# Designing a minibinder against an NAD(P)H-dependent oxidoreductase

The surface covered by this binder was a patch of loops and helices on an NAD(P)H-dependent oxidoreductase from a Solirubrobacterales bacterium. Its helices presented a phenylalanine, a proline and a valine alongside several polar side chains, while its loops carried two tyrosines, another proline, a lysine and an arginine.

Target sequence: MQVLAIDGSPKGHGHTAVVLSEVLRTTEGLGADTELVSLVDVDMEQVIDQIGRADGVIMGSPVYRASYAFPLKNLLDHLPRGMAEWGETRAPLQGKPVVAVTTSASLHHFLALNDLRNVLANFFASHVVPPGLHVAHEGFIDDERLVESFAGLAARQGQALVEMIVAMRESPTLRSLVPQA

The starting design, a 73-residue minibinder: SEEEEDAAAIEIVEELYEIDKDYLNTEEKKRSFVDYVLEQVADYIREYFPDISEEGIQRVLELARELLAELLK

Predicted starting complex, target first:
Amino acid sequence: MQVLAIDGSPKGHGHTAVVLSEVLRTTEGLGADTELVSLVDVDMEQVIDQIGRADGVIMGSPVYRASYAFPLKNLLDHLPRGMAEWGETRAPLQGKPVVAVTTSASLHHFLALNDLRNVLANFFASHVVPPGLHVAHEGFIDDERLVESFAGLAARQGQALVEMIVAMRESPTLRSLVPQA
Amino acid sequence: SEEEEDAAAIEIVEELYEIDKDYLNTEEKKRSFVDYVLEQVADYIREYFPDISEEGIQRVLELARELLAELLK
């Protein structure tokens, strides 16, 4: 079982990476092979290939204004969906279990998690673990640690992700749903 | 007012540019970034200036586009 976390922060190695690491820690404890990738450190084709090989993905980003960050937006704008009319033969997120994570870097945090979840579910036909996880500034003890309640929520997301990966093995229709647009 | 609309657009453009400027290292990323910022400006303006006309939104987006073109030189 392979679980990939993607840090969409334009700076990397900050609060978003801390939350992603907490989710990953739980999946690792349940037997997953884990990797954390920062979009500022990798080539686009490399990360597209890594998503395709993963059994589950965790997509994380800080929120700036009312949106997730540009590196993640740019990834999602270039990620293939298997749409033949676009010349696409790959669909790395189709039927994929996904956890959505956002962190607050400003006061305008409240809608971006929903937007990210909608894109992942509707545009890519991935299976997004409800309700996702948003961690505002107050959810951090310091730059490296979550408040206990938010660490618990991150663990629950990680456990749910692993359970969904297992469930997908017996769910051929869920693996083959396609985007309408 | 138009002054408040313009000030909001300028603030959004400048803030997002400062956040992402080191990542904007190819022409493709810069073109995609313009679309990303204009979408955020439009969303903010529609939310906080709900009586704005469509012509008013296009005016503000043109201002934002011009500022982005200057910043991305």

All structures and outcomes described here are computational predictions, and none was checked in the laboratory.

On the binder's first helix, Glu15 formed a salt bridge with target Arg65, Ile19 lay against target Pro10 and Tyr64, and Tyr23 covered target Val40, Phe70 and Pro71. Binder Leu24, in a loop, also rested on target Phe70, as did Ser32, Phe33 and Tyr36 of the second helix, where Glu28 hydrogen-bonded to target His78. Each variant was made from the best design so far, called the parent sequence.

1. E15R+Y23F changed the binder glutamate paired with target Arg65 and the tyrosine covering target Val40, Phe70 and Pro71. The modelled interface deteriorated sharply, and the binder could no longer be placed reliably. Repulsion between two arginines is a plausible cause, although the effects of the substitutions were not separated.

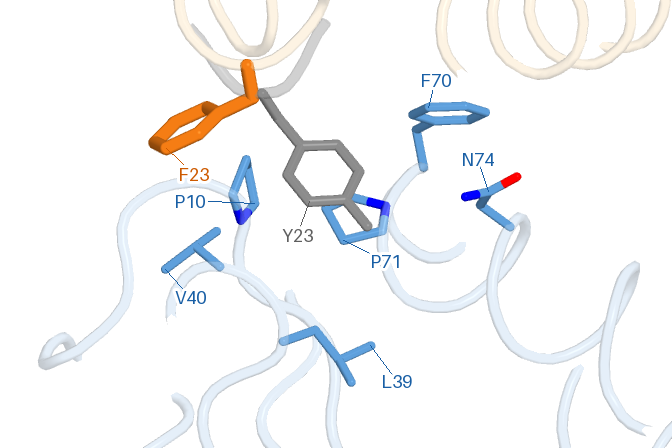
Y23F overlaid on the parent's pose, with the old side chain in gray, the new one in orange and target residues, including Val40, Phe70 and Pro71, in blue. The close-ups each come from a single predicted structure, whose polar contacts are dashed; a bond that most other predictions lack is treated as absent in the text.

2. In Y36E+E47D, the binder gave up a tyrosine that hydrogen-bonded to the backbone of target Tyr68 and lay against Ala69, Phe70 and Lys73. Binder Glu47 had no lasting contact. The pair was predicted to diminish binding greatly. No dependable binding mode emerged, perhaps because a short, charged side chain could not cover the surface beneath the ring.

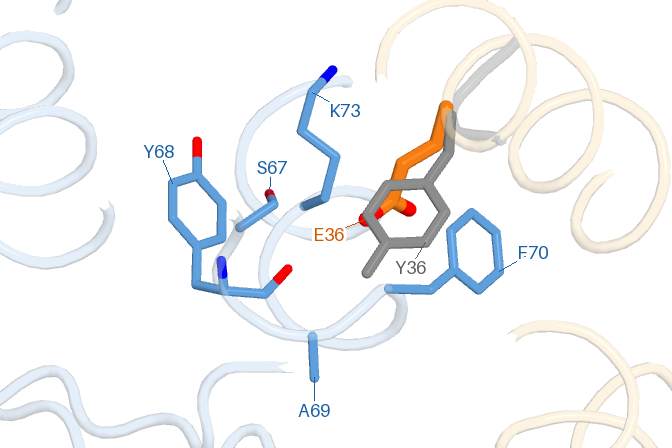
Y36E on the parent's pose, beside target Tyr68, Ala69, Phe70 and Lys73.

3. E47I put a hydrophobic residue on the binder's second helix, where glutamate had made no persistent contact with the target. The modelled interface deteriorated. Isoleucine found no regular partner either, so the contacts do not explain this result.

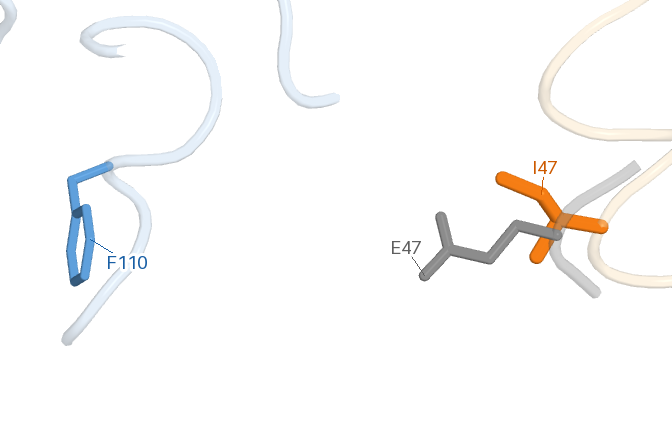
E47I, shown with target Phe110.

4. F33R exchanged a binder ring resting on target Phe70 for arginine. Predicted binding diminished steeply, leaving the binder's position uncertain. A flexible, charged side chain was probably a poor replacement in a contact between two nonpolar rings.

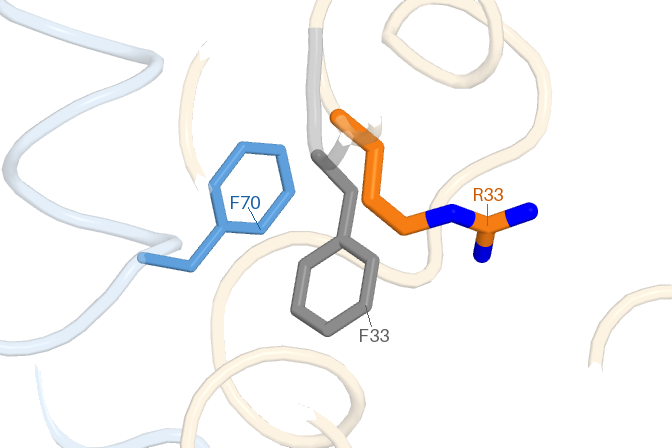
F33R superimposed on the parent's pose, next to target Phe70.

5. Y23I replaced the binder tyrosine over target Val40, Phe70 and Pro71 with a smaller, branched hydrophobic residue. The modelled interface deteriorated badly, and no well-defined complex formed. Isoleucine may have lacked the reach and flat face needed to span this patch.

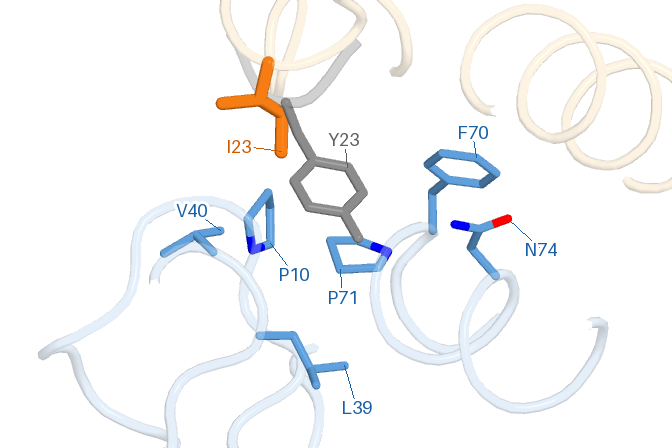
Y23I on the parent's pose, near target Val40, Phe70 and Pro71.

6. K29F+E47K altered binder Lys29, which only grazed target Phe70 and Asn74, and reversed the charge of Glu47, which had no stable target partner. This variant was predicted to diminish binding severely. With no trustworthy pose, the cause stayed unclear: the added ring might have crowded the interface, but position 47 had already proved sensitive on its own.

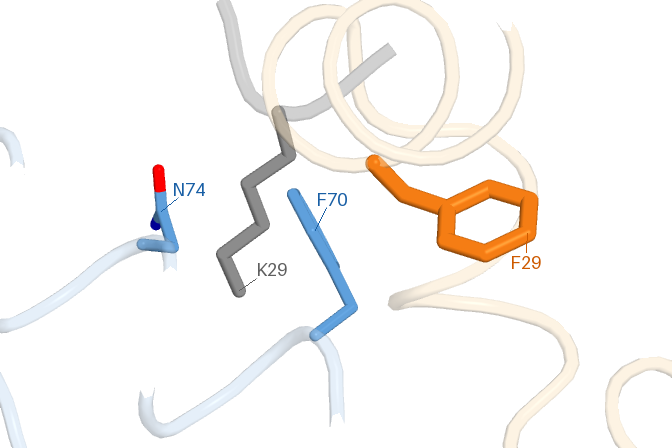
K29F overlaid on the parent's pose, with target Phe70 and Asn74.

7. F33A+Y36G removed two binder rings from target Phe70, along with the tyrosine's hydrogen bond to the backbone of target Tyr68. The modelled interface deteriorated drastically, with no clear placement for the binder. Lost packing is the likely reason, and glycine may also have loosened the helix.

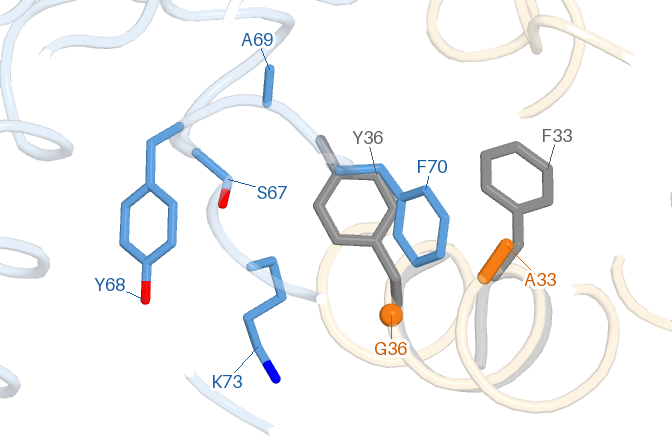
F33A+Y36G on the parent's pose, facing the target stretch from Ser67 to Phe70 and Lys73.

8. I19E+Y36F introduced a charge where binder Ile19 met target Pro10 and Tyr64, and removed the hydroxyl from binder Tyr36, which bonded to the backbone of target Tyr68. Predicted binding diminished. Binder Glu19 gained a salt bridge and a backbone hydrogen bond with target Lys11 and a hydrogen bond to Tyr64, but left Pro10. Binder Phe36 kept target Phe70 and Lys73 while losing Tyr68 and Ala69. The new polar contacts apparently did not make up for the losses, though either substitution could have been responsible.

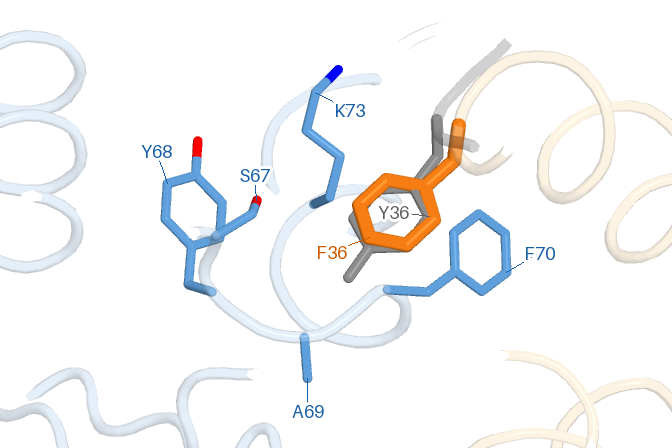
Y36F beside target Tyr68, Ala69, Phe70 and Lys73.

9. I19F enlarged the binder isoleucine lying against target Pro10 and Tyr64. The modelled interface deteriorated. The ring kept both partners and added target Pro62 and Ala69, and binder Glu15 and Leu16 engaged target Tyr64, but binder Tyr36 lost its packing against Ala69. The larger residue may have won its contacts at a neighbour's expense.

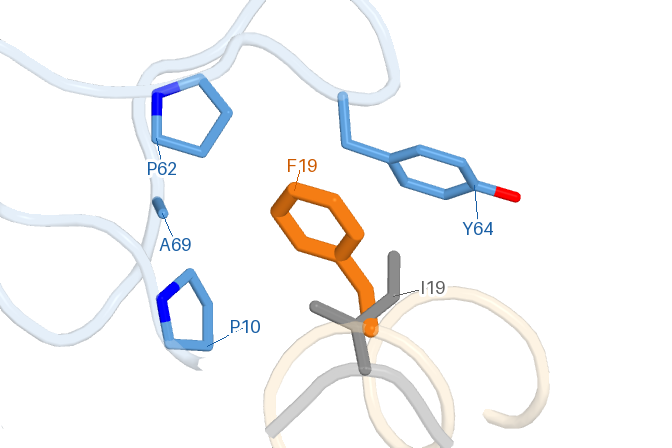
I19F among target Pro10, Pro62, Tyr64 and Ala69.

10. With F33I, the binder residue resting on target Phe70 stayed hydrophobic but was no longer aromatic. The substitution was predicted to diminish binding greatly, and the pose became unreliable. Together with the arginine and alanine variants, this suggested that the size and shape of the ring mattered as well as its hydrophobicity.

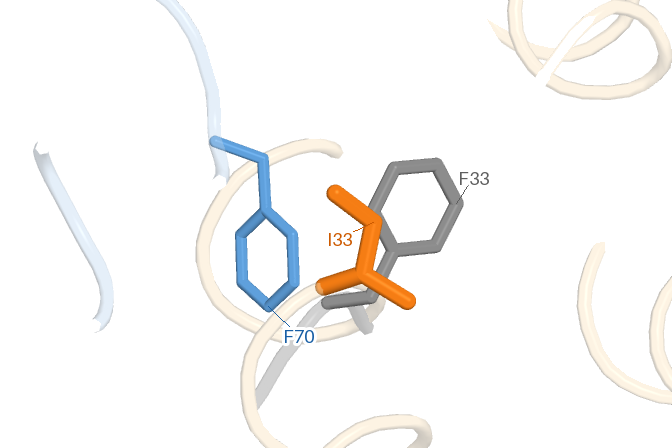
F33I superimposed on the parent's pose, beside target Phe70.

11. L16R+E28Q changed binder Leu16, which brushed target Tyr64, and neutralized binder Glu28, which lay against target His78 and hydrogen-bonded to it. A large deterioration of the modelled interface followed, with no settled arrangement of the two proteins. A positive charge near the target's basic loop residues could be to blame, as could a weaker bond to the histidine.

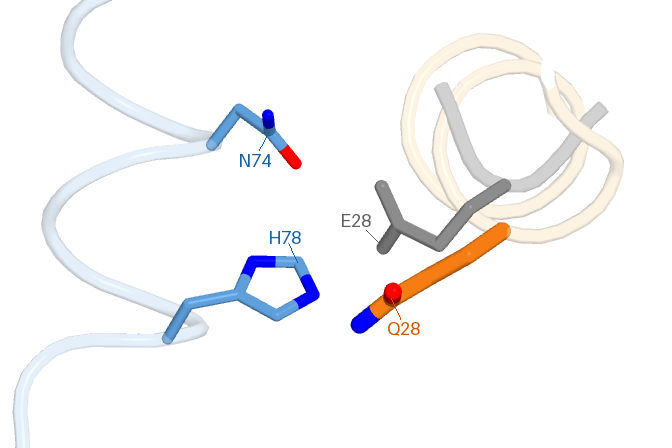
E28Q on the parent's pose, with target Asn74 and His78.

12. Y23F+S32G removed the hydroxyl from the binder ring over target Val40, Phe70 and Pro71, and deleted the serine side chain that touched Phe70. The modelled interface improved greatly, and this variant became the parent sequence. Binder Phe23 kept the tyrosine's partners and added target Asn74, while Gly32 only skimmed Phe70. A less polar ring and a little extra room may have let the surfaces fit better, but neither substitution was tested alone. The result also cast suspicion on E15R in variant 1.

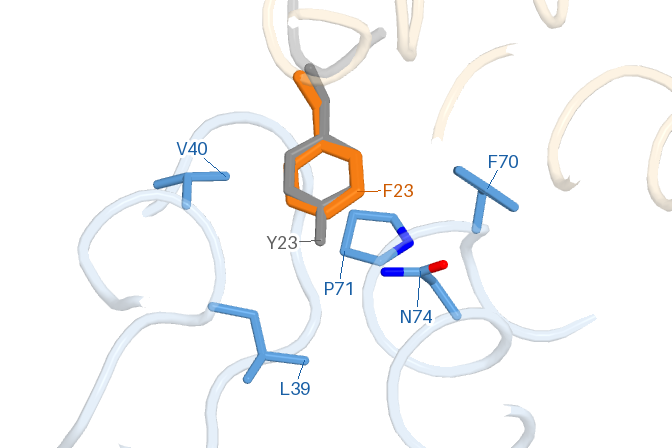
Y23F among target Leu39, Val40, Phe70, Pro71 and Asn74.

13. L16Q+E28L made binder Leu16, in faint contact with target Tyr64, polar, and made binder Glu28, the partner of target His78, nonpolar. Binding was predicted to diminish sharply, and no convincing pose remained. Leucine's side chain cannot hydrogen-bond to histidine, which may explain the result, although positions 16 and 28 had again changed together.

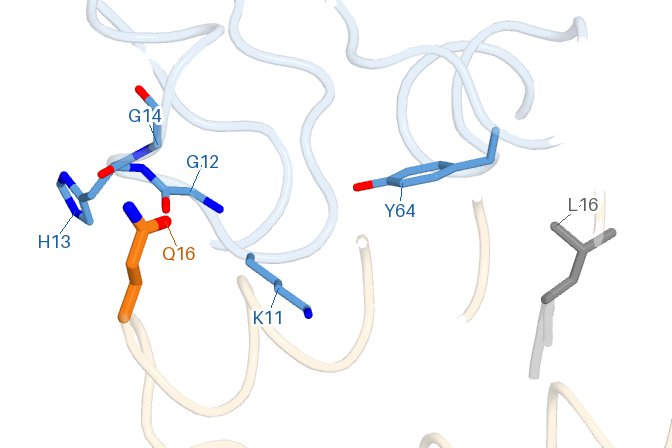
L16Q overlaid on the parent's pose, near target Lys11 to Gly14 and Tyr64.

14. D20E added a methylene to binder Asp20, which had only light contact with target Pro10, Phe70 and Pro71. The modelled interface deteriorated severely. Glu20 packed against target Pro10 and Phe70 and hydrogen-bonded to the Phe70 backbone, but the binder shifted. Its Glu15 stopped packing against target Arg65, and its Ile19 left target Pro10. Accommodating the longer acid beside nonpolar residues may have compromised the overall fit.

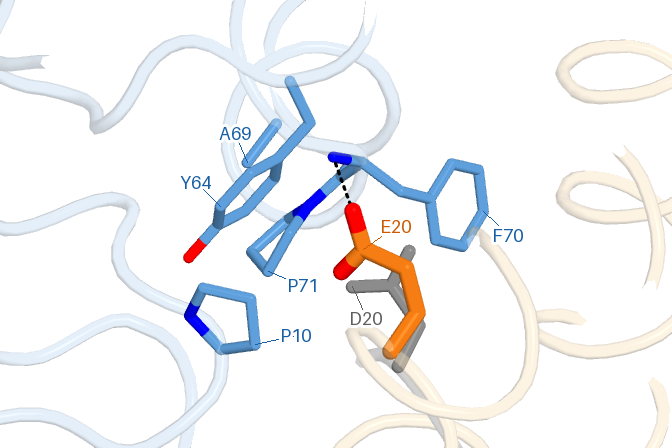
D20E with target Pro10, Tyr64, Phe70 and Pro71.

15. D20H placed an imidazole ring at the same binder position, where aspartate had grazed target Pro10, Phe70 and Pro71. It was predicted to boost binding and joined Y23F+S32G in the parent sequence. His20 nestled against target Pro10, Tyr64 and Phe70 and hydrogen-bonded to the Phe70 backbone. Packing was lost between binder Ile19 and target Pro10, and between binder Glu28 and target His78. Because glutamate had also bonded to that backbone, histidine's advantage probably lay in its flat, largely uncharged ring.

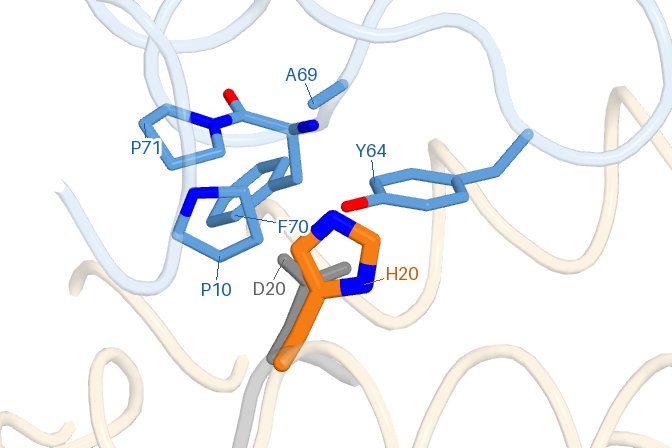
D20H with target Pro10, Tyr64, Phe70 and Pro71.

16. I19Y+Y44D replaced binder Ile19, now resting only on target Tyr64, and binder Tyr44, which scarcely reached target Arg65. Predicted binding diminished. Tyr19 nevertheless contacted target Pro10, Lys11 and Tyr64, and Asp44 formed a salt bridge with Arg65. These gains do not account for the outcome, though I19F had also suggested that a ring suited position 19 poorly.

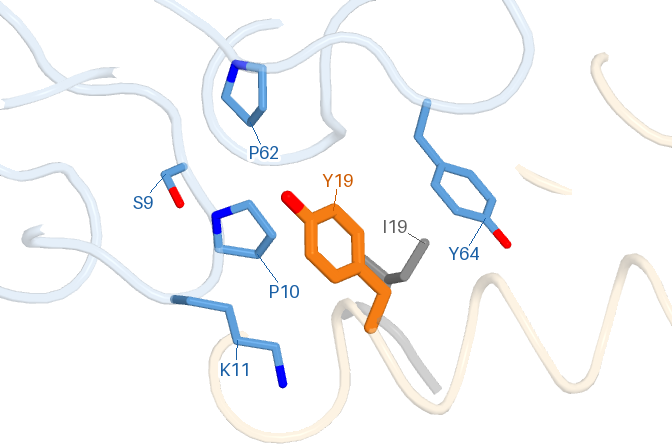
I19Y near target Pro10, Lys11 and Tyr64.

17. E28D+Q40N shortened two binder side chains: Glu28, hydrogen-bonded to target His78, and Gln40, on the fringe of target Tyr64, Arg65 and Ser67. The modelled interface was essentially unchanged in quality, and the parent sequence was retained. Both new residues preserved the old contacts, which likely explains the tolerance. A new salt bridge from binder Glu11 to target Arg65 brought no evident net benefit.

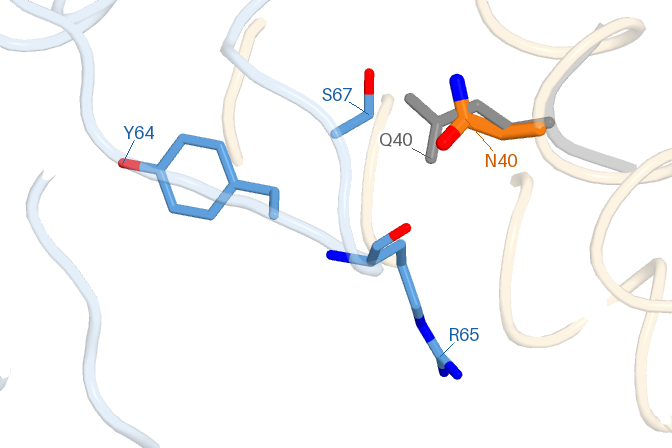
Q40N beside target Tyr64, Arg65 and Ser67.

18. L24D put an acid in place of the binder's loop leucine, which leaned on target Phe70. The modelled interface deteriorated heavily, and the binder had no reliable position. Aspartate probably both removed a hydrophobic contact and brought a charge that was costly to bury.

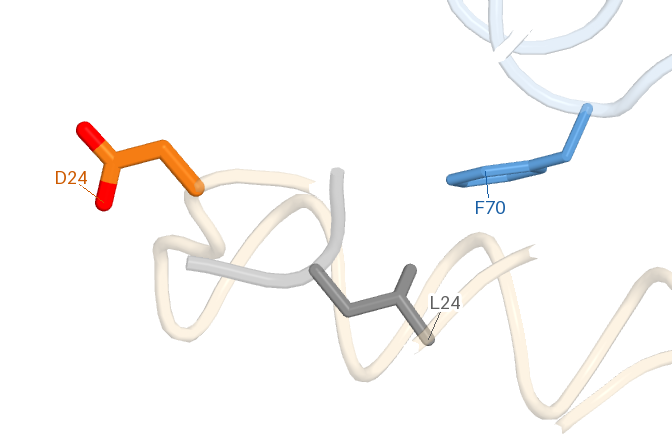
L24D on the parent's pose, next to target Phe70.

The best design was variant 15, which carried D20H+Y23F+S32G and had a confidently modelled interface, greatly improved over the start. Its sequence: SEEEEDAAAIEIVEELYEIHKDFLNTEEKKRGFVDYVLEQVADYIREYFPDISEEGIQRVLELARELLAELLK

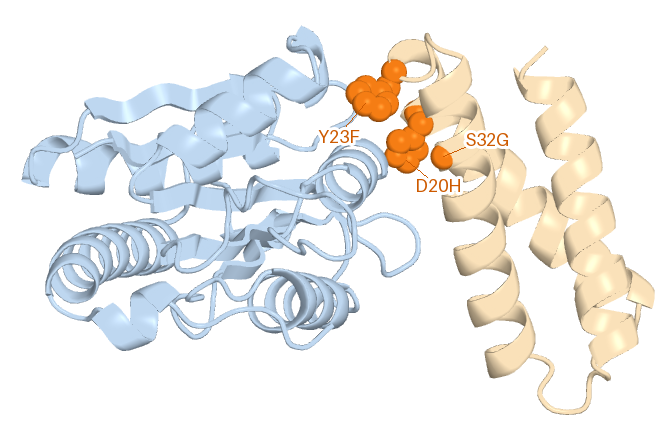
The final complex, with the target in pale blue, the binder in pale orange and the side chains that differ from the start as orange spheres.

## What this target wants from a binder

The predictions favored a largely nonpolar cradle around target Phe70, built from binder His20, Phe23, Leu24, Phe33 and Tyr36. Positions 23 and 33 did best with aromatic rings, and isoleucine could not stand in at either. Phenylalanine at 23 was favored in combination with glycine at 32. Histidine at 20 and tyrosine at 36 each offered a ring for packing together with a hydrogen bond to the target's backbone.

Around this core, the preferred design kept a compact isoleucine at 19 against target Tyr64, leucine at 16 and an acid at 15 against target Arg65, and an acid at 28 for target His78, where either glutamate or aspartate appeared to serve.

The models argued against charged residues at binder positions 24 and 33, glutamate at 20 and larger rings at 19. Less certainly, because those substitutions came in pairs, they also disfavored reversing the charge at 15 or removing the ring at 36. Extra contacts alone were a poor guide, since several variants gained them while predicted binding diminished.